Side-chain changes in a minibinder against a bacterial ATPase

The target is a bacterial ATPase, or possibly one domain of it, with this sequence: MPGPGRGKRNPRRGGNALLDDPYLYQIEYKEPTICPKCKAVYKNKRWYFDEKVLEEVRISGKYHRKKCPACRKLDDRYIMGIVEASGDFIKKHYEEIVRRIRNEEKRAMRTNPLERIAEVKKTRDGIVVNTISDNLAVRIGKALFKSFKGCLNIKFSESERIVRVYWNRD

The starting binder has this sequence: MSLEELLEQLRNTTSIEEAFRLFRQIVKKDPKSKASREYTRKLFKYRLLGIYYQQGGKDAKKLEKEAKKAFKEFEKRYRQ

A model of the two together, with the target as the first chain:
């Protein structure tokens, strides 16, 4: 129900910041709202990333425009998941692996439109993927393991609520 | 053993059996805040998945179902 922070009242809390998502619980969105950046639509107390829903709302001519929680997280570089892919297999199959990573984002967005990749970075030893959703980082790791095998490890931090997903394939 | 110590052990365990035992002990101590219970759920889920895939990943769906069942049983206590 609550969204991330409201403009007139959005203090940083002194409590455990890892357990409160300020983008989801501090802003109320009016219905319907269209995100001007990604075109996600807020209605029925949820977000949709769906052309039919978008068109229905646009035809109505009555909607609000406000950046969705995902685009606000992207703007702020609010990372909740980090996938580190490494190993000799990646050097030989780079494009295939990136394609699998991007496809997993597409699949996740079908059920939760706010799960996004912030960055896919090529490194000397492989690939680093930053996500604004801890769930998406885990999904990507599982997808890589399912498609290419290798070794997968998942760690969740004590203080930052960041999941770190390590996938190695030699 | 304190709640913090149990969480640290759960964070570091390499045994699925130990992870379930630690999770049950943590729930028995009744983490008092909604935020603490949410952290515990994610830690248990992600630690189990981590251990499971370190063991080669056979029957991942079966383990996830068992974890979900244990999760639901304890959620009834907190009406989540």
């Amino acid at each position: 129900m609550p969204g991330p922070g409201r403009g007139k009242r959005n203090p940083r809390r002194g409590g455990n910041a890892l357990l409160d998502d300020p983008y989801l619980y501090q802003i109320e969105y009016k219905e319907p709202t269209i995100c001007p950046k990604c075109k996600a639509v807020y209605k029925n107390k949820r977000w949709y990333f769906d052309e039919k829903v978008l068109e229905e709302v646009r035809i109505s001519g009555k909607y609000h425009r406000k950046k969705c929680p995902a685009c606000r997280k992207l703007d702020d570089r609010y990372i909740m998941g980090i996938v580190e892919a490494s190993g000799d297999f990646i050097k030989k199959h780079y494009e295939e692996i990136v394609r699998r990573i991007r496809n997993e984002e597409k699949r996740a967005m079908r059920t939760n439109p706010l799960e996004r990749i912030a960055e896919v970075k090529k490194t000397r030893d492989g690939i680093v993927v930053n996500t604004i959703s801890d769930n998406l980082a885990v999904r990507i790791g599982k997808a890589l393991f399912k498609s290419f095998k290798g070794c997968l490890n998942i760690k969740f931090s004590e203080s930052e609520r960041i999941v770190r997903v390590y996938w190695n394939r030699d | 053993m304190s709640l913090e110590e149990l969480l640290e052990q759960l964070r570091n365990t390499t045994s699925i059996e130990e992870a379930f035992r630690l999770f049950r002990q943590i729930v028995k101590k009744d983490p008092k805040s909604k935020a603490s219970r949410e952290y515990t759920r994610k830690l248990f889920k992600y630690r189990l998945l981590g251990i499971y895939y370190q063991q080669g990943g056979k029957d991942a769906k079966k383990l996830e179902k068992e974890a979900k069942k244990a999760f639901k049983e304890f959620e009834k206590r907190y009406r989540q």

Every structure and binding outcome described here is a computational prediction, not a measurement.

The first candidate makes the mutations E38L/R47Y in the starting binder, on helix 3. E38 has no lasting contact with the target, while R47 grazes the target's strand at N153, I154 and K155. If the binder takes on this pair, its engagement with the target will likely be severely impaired. No reliable complex emerges, so neither mutation can be singled out. The starting design remains the running best.

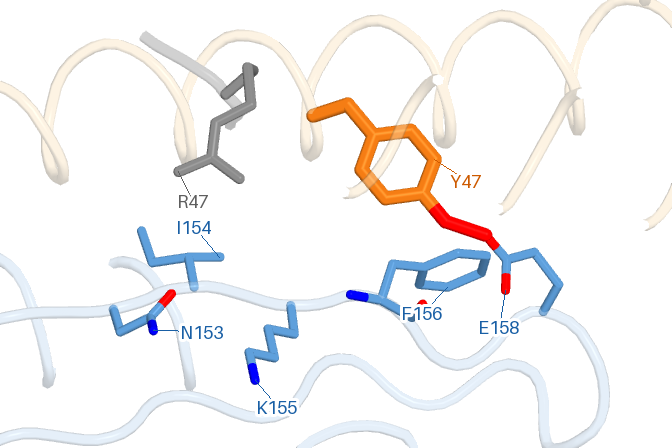
R47Y beside target N153, I154, K155, F156 and E158, with the old side chain in gray, the new one in orange and target residues in blue. In every panel, a dashed line is a polar contact in that particular model; the description keeps to bonds found in a majority of the models.

Next comes M1Q/P31G/Q54S. The binder's M1 and P31 lie in loops without stable target contacts, but Q54, on helix 3, hydrogen-bonds to the backbone of target L152 and rests against N153. This variant is predicted to reduce affinity. The binder shifts, the new loop residues stay unengaged, and S54 only brushes L152. Serine is probably too short to replace glutamine's backbone bond, though the loop mutations may also contribute.

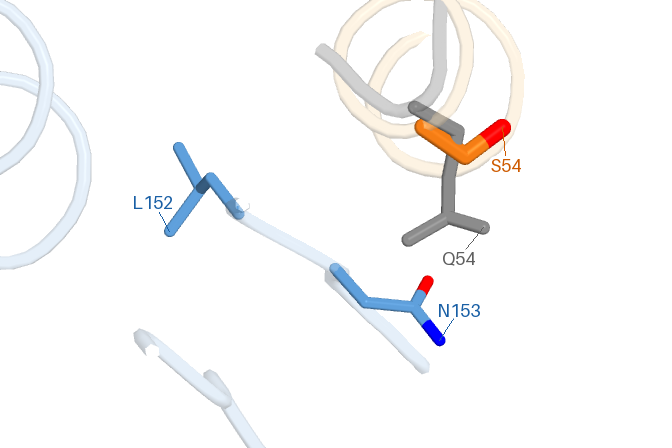
Q54S with target L152 and N153.

A35E/G50H enlarges two small residues of helix 3. A35 sits against target L19, and G50 lightly meets L152, N153 and I154. As a variant of the running best, it is predicted to bind about equally well. Neither new side chain holds a target contact, and the binder docks differently, perhaps because the original arrangement leaves little room for them. The mutations are not kept.

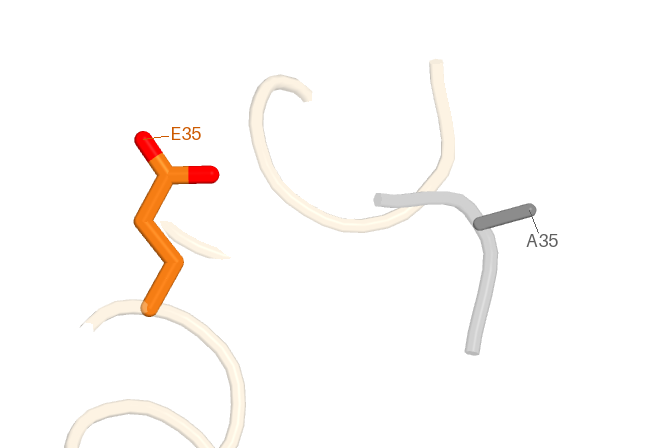
A35E, with the old binder superimposed on the new pose and no target residue close enough to be drawn.

In R11N/E38I, the arginine being replaced, on helix 1, lies against target E158 and forms a salt bridge with it, while E38 is unengaged. With these mutations, engagement will likely be enhanced. The binder shifts: N11 leans on target K155 and hydrogen-bonds to the backbone of F156, and I38 meets target L19 and D20. Binder Y39 and K42 also reach D20, and T40 hydrogen-bonds to E158. A short amide bonded to the strand may serve better than a flexible, exposed salt bridge, although the two mutations are not separated. This becomes the running best.

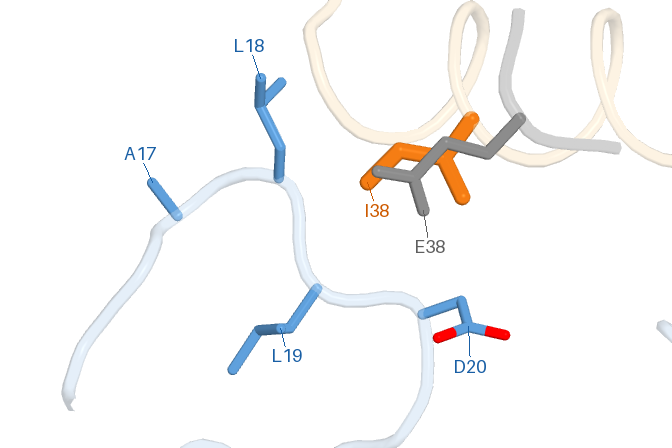
E38I with target A17, L18, L19 and D20, the old binder superimposed on the new pose.

The following candidate is R47L/K58Y. In the running best, R47 now hydrogen-bonds to target N153 and the backbone of I154, whereas K58, in a loop, has no persistent partner. The variant is predicted to reduce affinity sharply, and it yields no dependable binding arrangement. Leucine's side chain cannot form arginine's hydrogen bonds. Together with the result for R47Y, this suggests a need for a long polar donor here, but both tests include a second mutation.

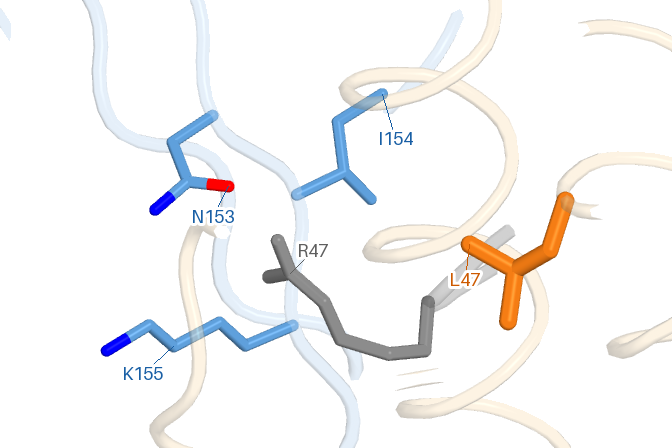
R47L with target N153, I154 and K155, the variant superimposed on the earlier design's pose.

S36N/L43G/Y46W alters three sites along helix 3. S36 skims target E158, and L43 presses on F156. Y46 hydrogen-bonds to target D134 and fills a mostly hydrophobic patch formed with V138, I154, F156 and V163. This variant is predicted to be a stronger binder than the running best, and replaces it. W46 covers the same residues without the hydrogen bond, N36 bonds to target R161, and G43 keeps only a faint contact with F156. Binder L7 and L10 now lie against F156, while Y39 leaves it and bonds to the backbone of target I162; K42 loses F156 and D20. The broad indole may suit the patch, with glycine making room around F156, but the gain belongs to the three mutations together.

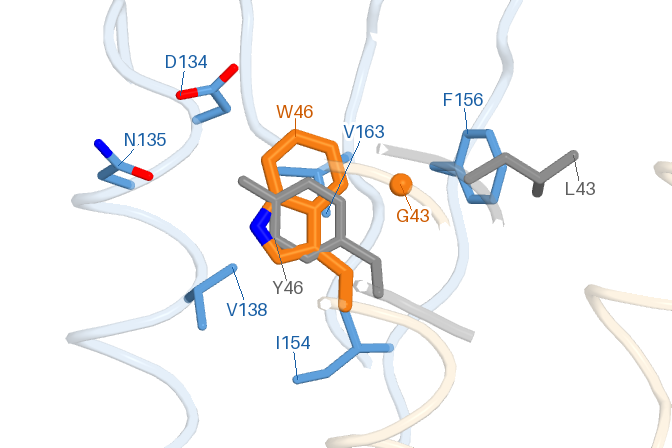
Y46W and L43G with target D134, N135, V138, I154, F156 and V163.

L7W/I38E enlarges a helix 1 residue and restores the original glutamate at 38. L7 contacts target F156 and E158, and I38 contacts the target's N16, L19 and D20. If the binder takes on this pair, its engagement will likely be enhanced, making it the new running best. W7 keeps leucine's partners, and E38 has no lasting contact. Binder Y39 returns to F156, giving up E158 and its bond to I162, while L10 leaves F156 and K42 bonds to target N135. The larger ring plausibly covers F156 better. The contacts of I38 appear dispensable, which hints that N11 mattered more in the earlier pair.

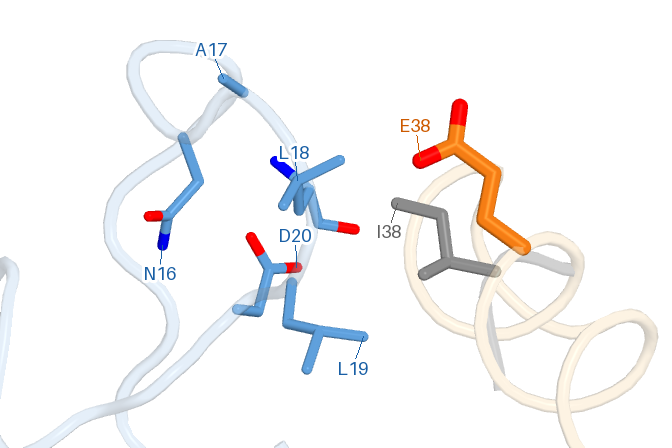
I38E with target N16, A17, L18, L19 and D20.

N11W/Y53W places tryptophan at two interface sites. N11 touches target K155 and bonds to the F156 backbone. Y53, on helix 3, nestles against K142 and F145 of a target helix and L152 of the neighbouring strand. The variant is predicted to reduce affinity greatly, and no credible complex forms. Loss of the asparagine's bond or crowding at either site could be responsible.

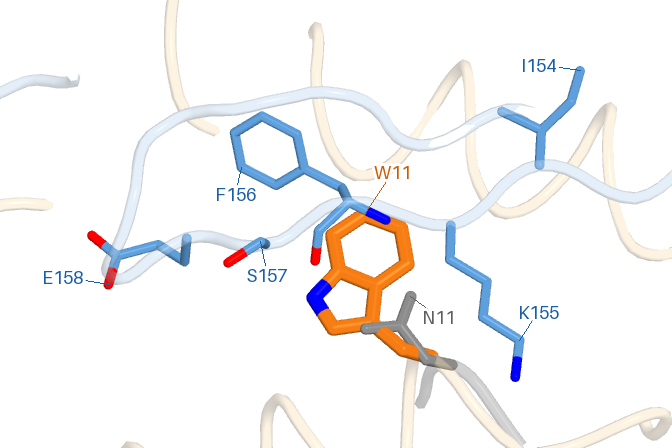
N11W with target I154, K155, F156, S157 and E158, the variant superimposed on the earlier design's pose.

Y53E/K58R exchanges the same tyrosine for an acid and changes K58, which now just reaches target F145 and K149. As a variant of the running best, it is predicted to be a far weaker binder. Its position on the target is again unresolved. Glutamate is probably a poor substitute for a ring beside the nonpolar F145 and L152, though K58R may share responsibility.

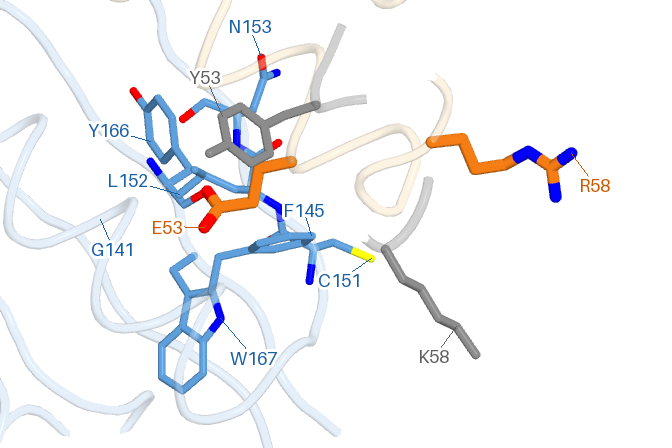
Y53E and K58R with target residues including F145, L152 and N153, the variant superimposed on the earlier design's pose.

K32R/Y53F keeps a positive charge at one site and a ring at the other. K32, in a binder loop, forms a salt bridge with target E158 near the like-charged R161, and Y53 sits against K142, F145 and L152. With these mutations, engagement will likely be severely impaired. F53 retains tyrosine's partners, but R32 loses the salt bridge, and binder Q54 loses its bond to the L152 backbone. Either loss may matter, and the contacts do not reveal any role for the missing hydroxyl.

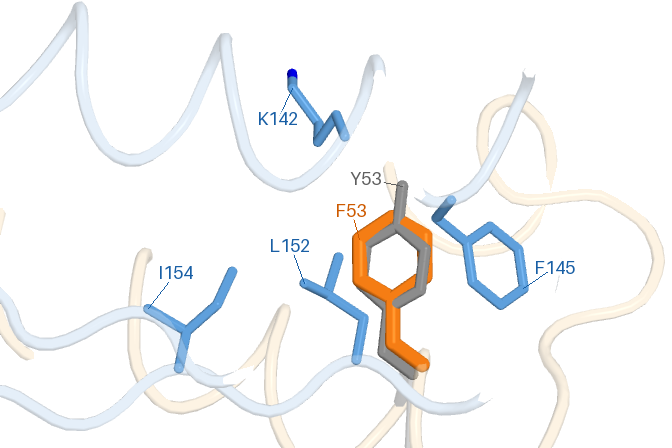
Y53F with target K142, F145, L152 and I154.

W7I/Q54W replaces the tryptophan lying on target F156 and E158 and the glutamine bonded to the L152 backbone. This variant is predicted to reduce affinity. I7 keeps the same partners, while W54 scarcely reaches L152 and makes no hydrogen bond. Binder L10 returns to F156, and Y39 leaves F156 and the target's R161 backbone for E158 and the I162 backbone, much as when position 7 held leucine. Less coverage of F156 and the missing bond at 54 are both plausible costs.

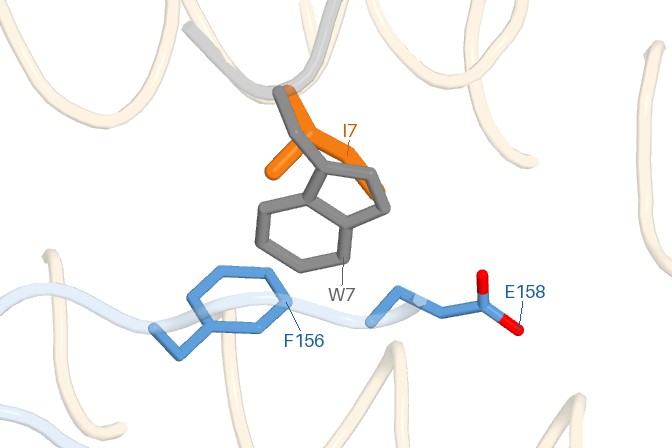
W7I with target F156 and E158.

K42R/W46N changes neighbours on one face of helix 3. K42 forms a salt bridge with target D134 and a hydrogen bond with N135, and W46 fills the hydrophobic patch. The variant is predicted to be a weaker binder than the running best. R42 keeps the salt bridge and exchanges N135 for the target's N16 backbone and L18, which binder Y39 also meets. N46, however, only grazes V138, I154 and V163. The likelier cause is that a small polar residue leaves exposed a surface that tyrosine and tryptophan both cover.

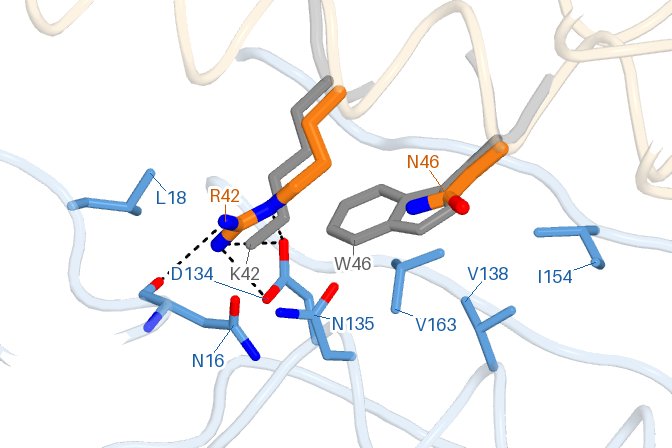
W46N and K42R with target N16, L18, D134, N135, V138, I154 and V163.

In A35E/L49Y, both on helix 3, the outgoing alanine rests on target D20 and the leucine on I154. If the binder takes on this pair, its engagement will likely be severely impaired. E35 merely brushes target N16 and L19, and Y49 brushes K142 and I154. The bonds from binder N36 to R161 and from Q54 to the L152 backbone both disappear. Tyrosine may be too bulky at 49, and glutamate may be repelled by D20. A35E was tolerated alongside G50H, but in a different design and docking arrangement, so that result cannot apportion the loss.

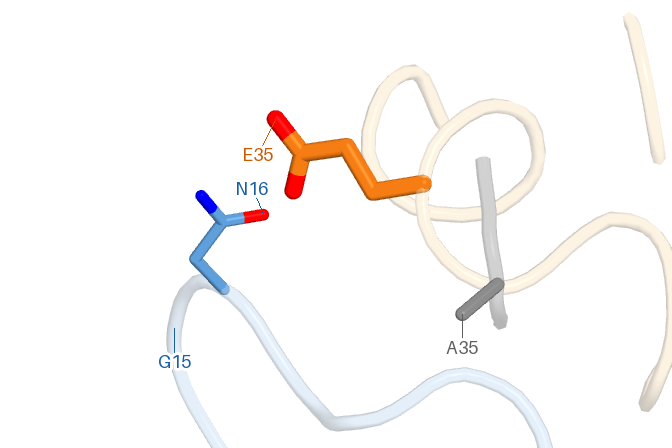
A35E with target G15 and N16, the old binder superimposed on the new pose.

W7F/Q54E puts a smaller ring at the site facing target F156 and E158, and an acid in place of the amide bonded to the L152 backbone. The variant is predicted to reduce affinity. F7 keeps both partners, and binder L10 and Y39 gain the same contacts as with I7. E54 rests on target N153 and hydrogen-bonds to it, but the backbone bond is gone, as is binder L49's contact with I154. Charged glutamate cannot donate a hydrogen bond, which may explain why it, like serine and tryptophan, does not reproduce glutamine's hold. The smaller ring may also contribute.

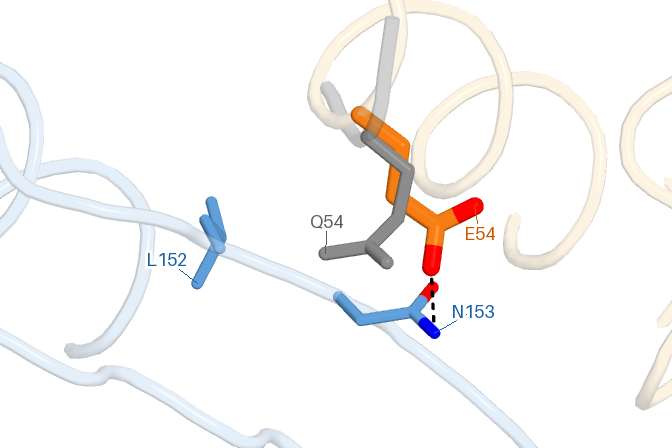
Q54E with target L152 and N153.

E38Y/Y53E changes the unengaged E38 and the tyrosine lying against target K142, F145 and L152. As a variant of the running best, it is predicted to be a weaker binder. The binder shifts, Y38 lightly touches target M80, and E53 retains only L152. Binder Y39 trades F156 and the R161 backbone for a bond to target Y78, while K42 settles against D134 and W46 bonds to it. These additions apparently do not offset the lost aromatic packing.

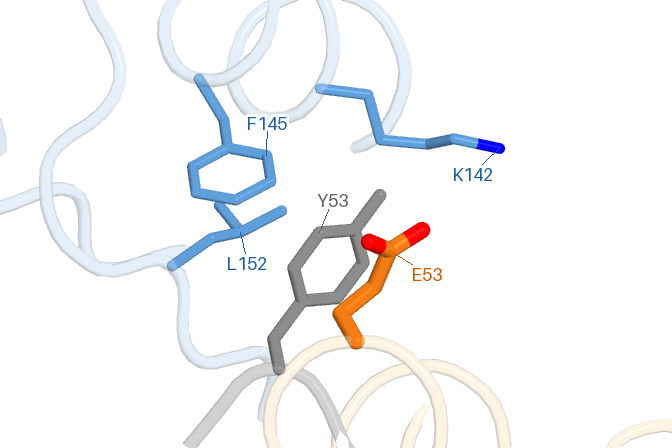
Y53E with target K142, F145 and L152.

The best design overall is the one reached with L7W/I38E. It differs from the start by L7W/R11N/S36N/L43G/Y46W and is predicted to bind far better, with a confidently modelled interface. Its sequence is: MSLEELWEQLNNTTSIEEAFRLFRQIVKKDPKSKANREYTRKGFKWRLLGIYYQQGGKDAKKLEKEAKKAFKEFEKRYRQ

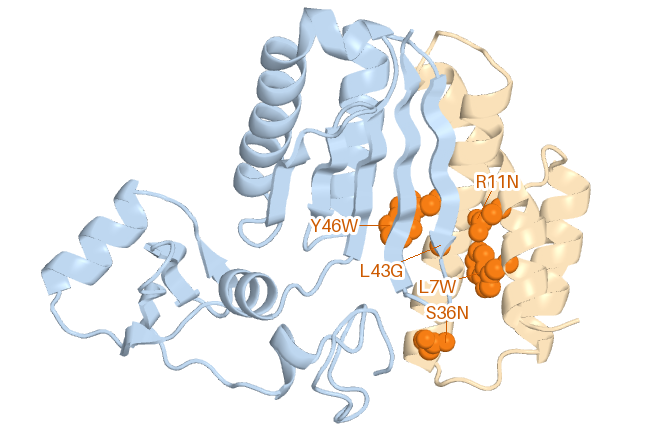
The whole final complex, with the target in pale blue, the binder in pale orange and side chains that differ from the start as orange spheres.

Against this target, the predictions favor large aromatic side chains over the hydrophobic surface around V138, I154, F156 and V163. Binder W46 carries its centre, with W7 and Y39 on F156, glycine nearby at 43 and leucine at 49 against I154. Binder Y53 covers target K142, F145 and L152, and every candidate that replaces it is predicted to bind less well, even with another ring.

Along the target's strand, the predictions favor polar side chains that can bond to backbone: binder N11 to F156, R47 to I154 and Q54 to L152. Around this core, binder N36 bonds to R161, and K32, K42 and E64 pair with the oppositely charged E158, D134 and K142. Position 38 seems to need no target contact. The changes to avoid are a small polar residue at 46, an acid at 53, smaller side chains at 7, extra bulk at 49, and replacements that give up the backbone bonds at 11, 47 or 54. Because every candidate combines mutations, each of these preferences is an inference rather than an isolated effect.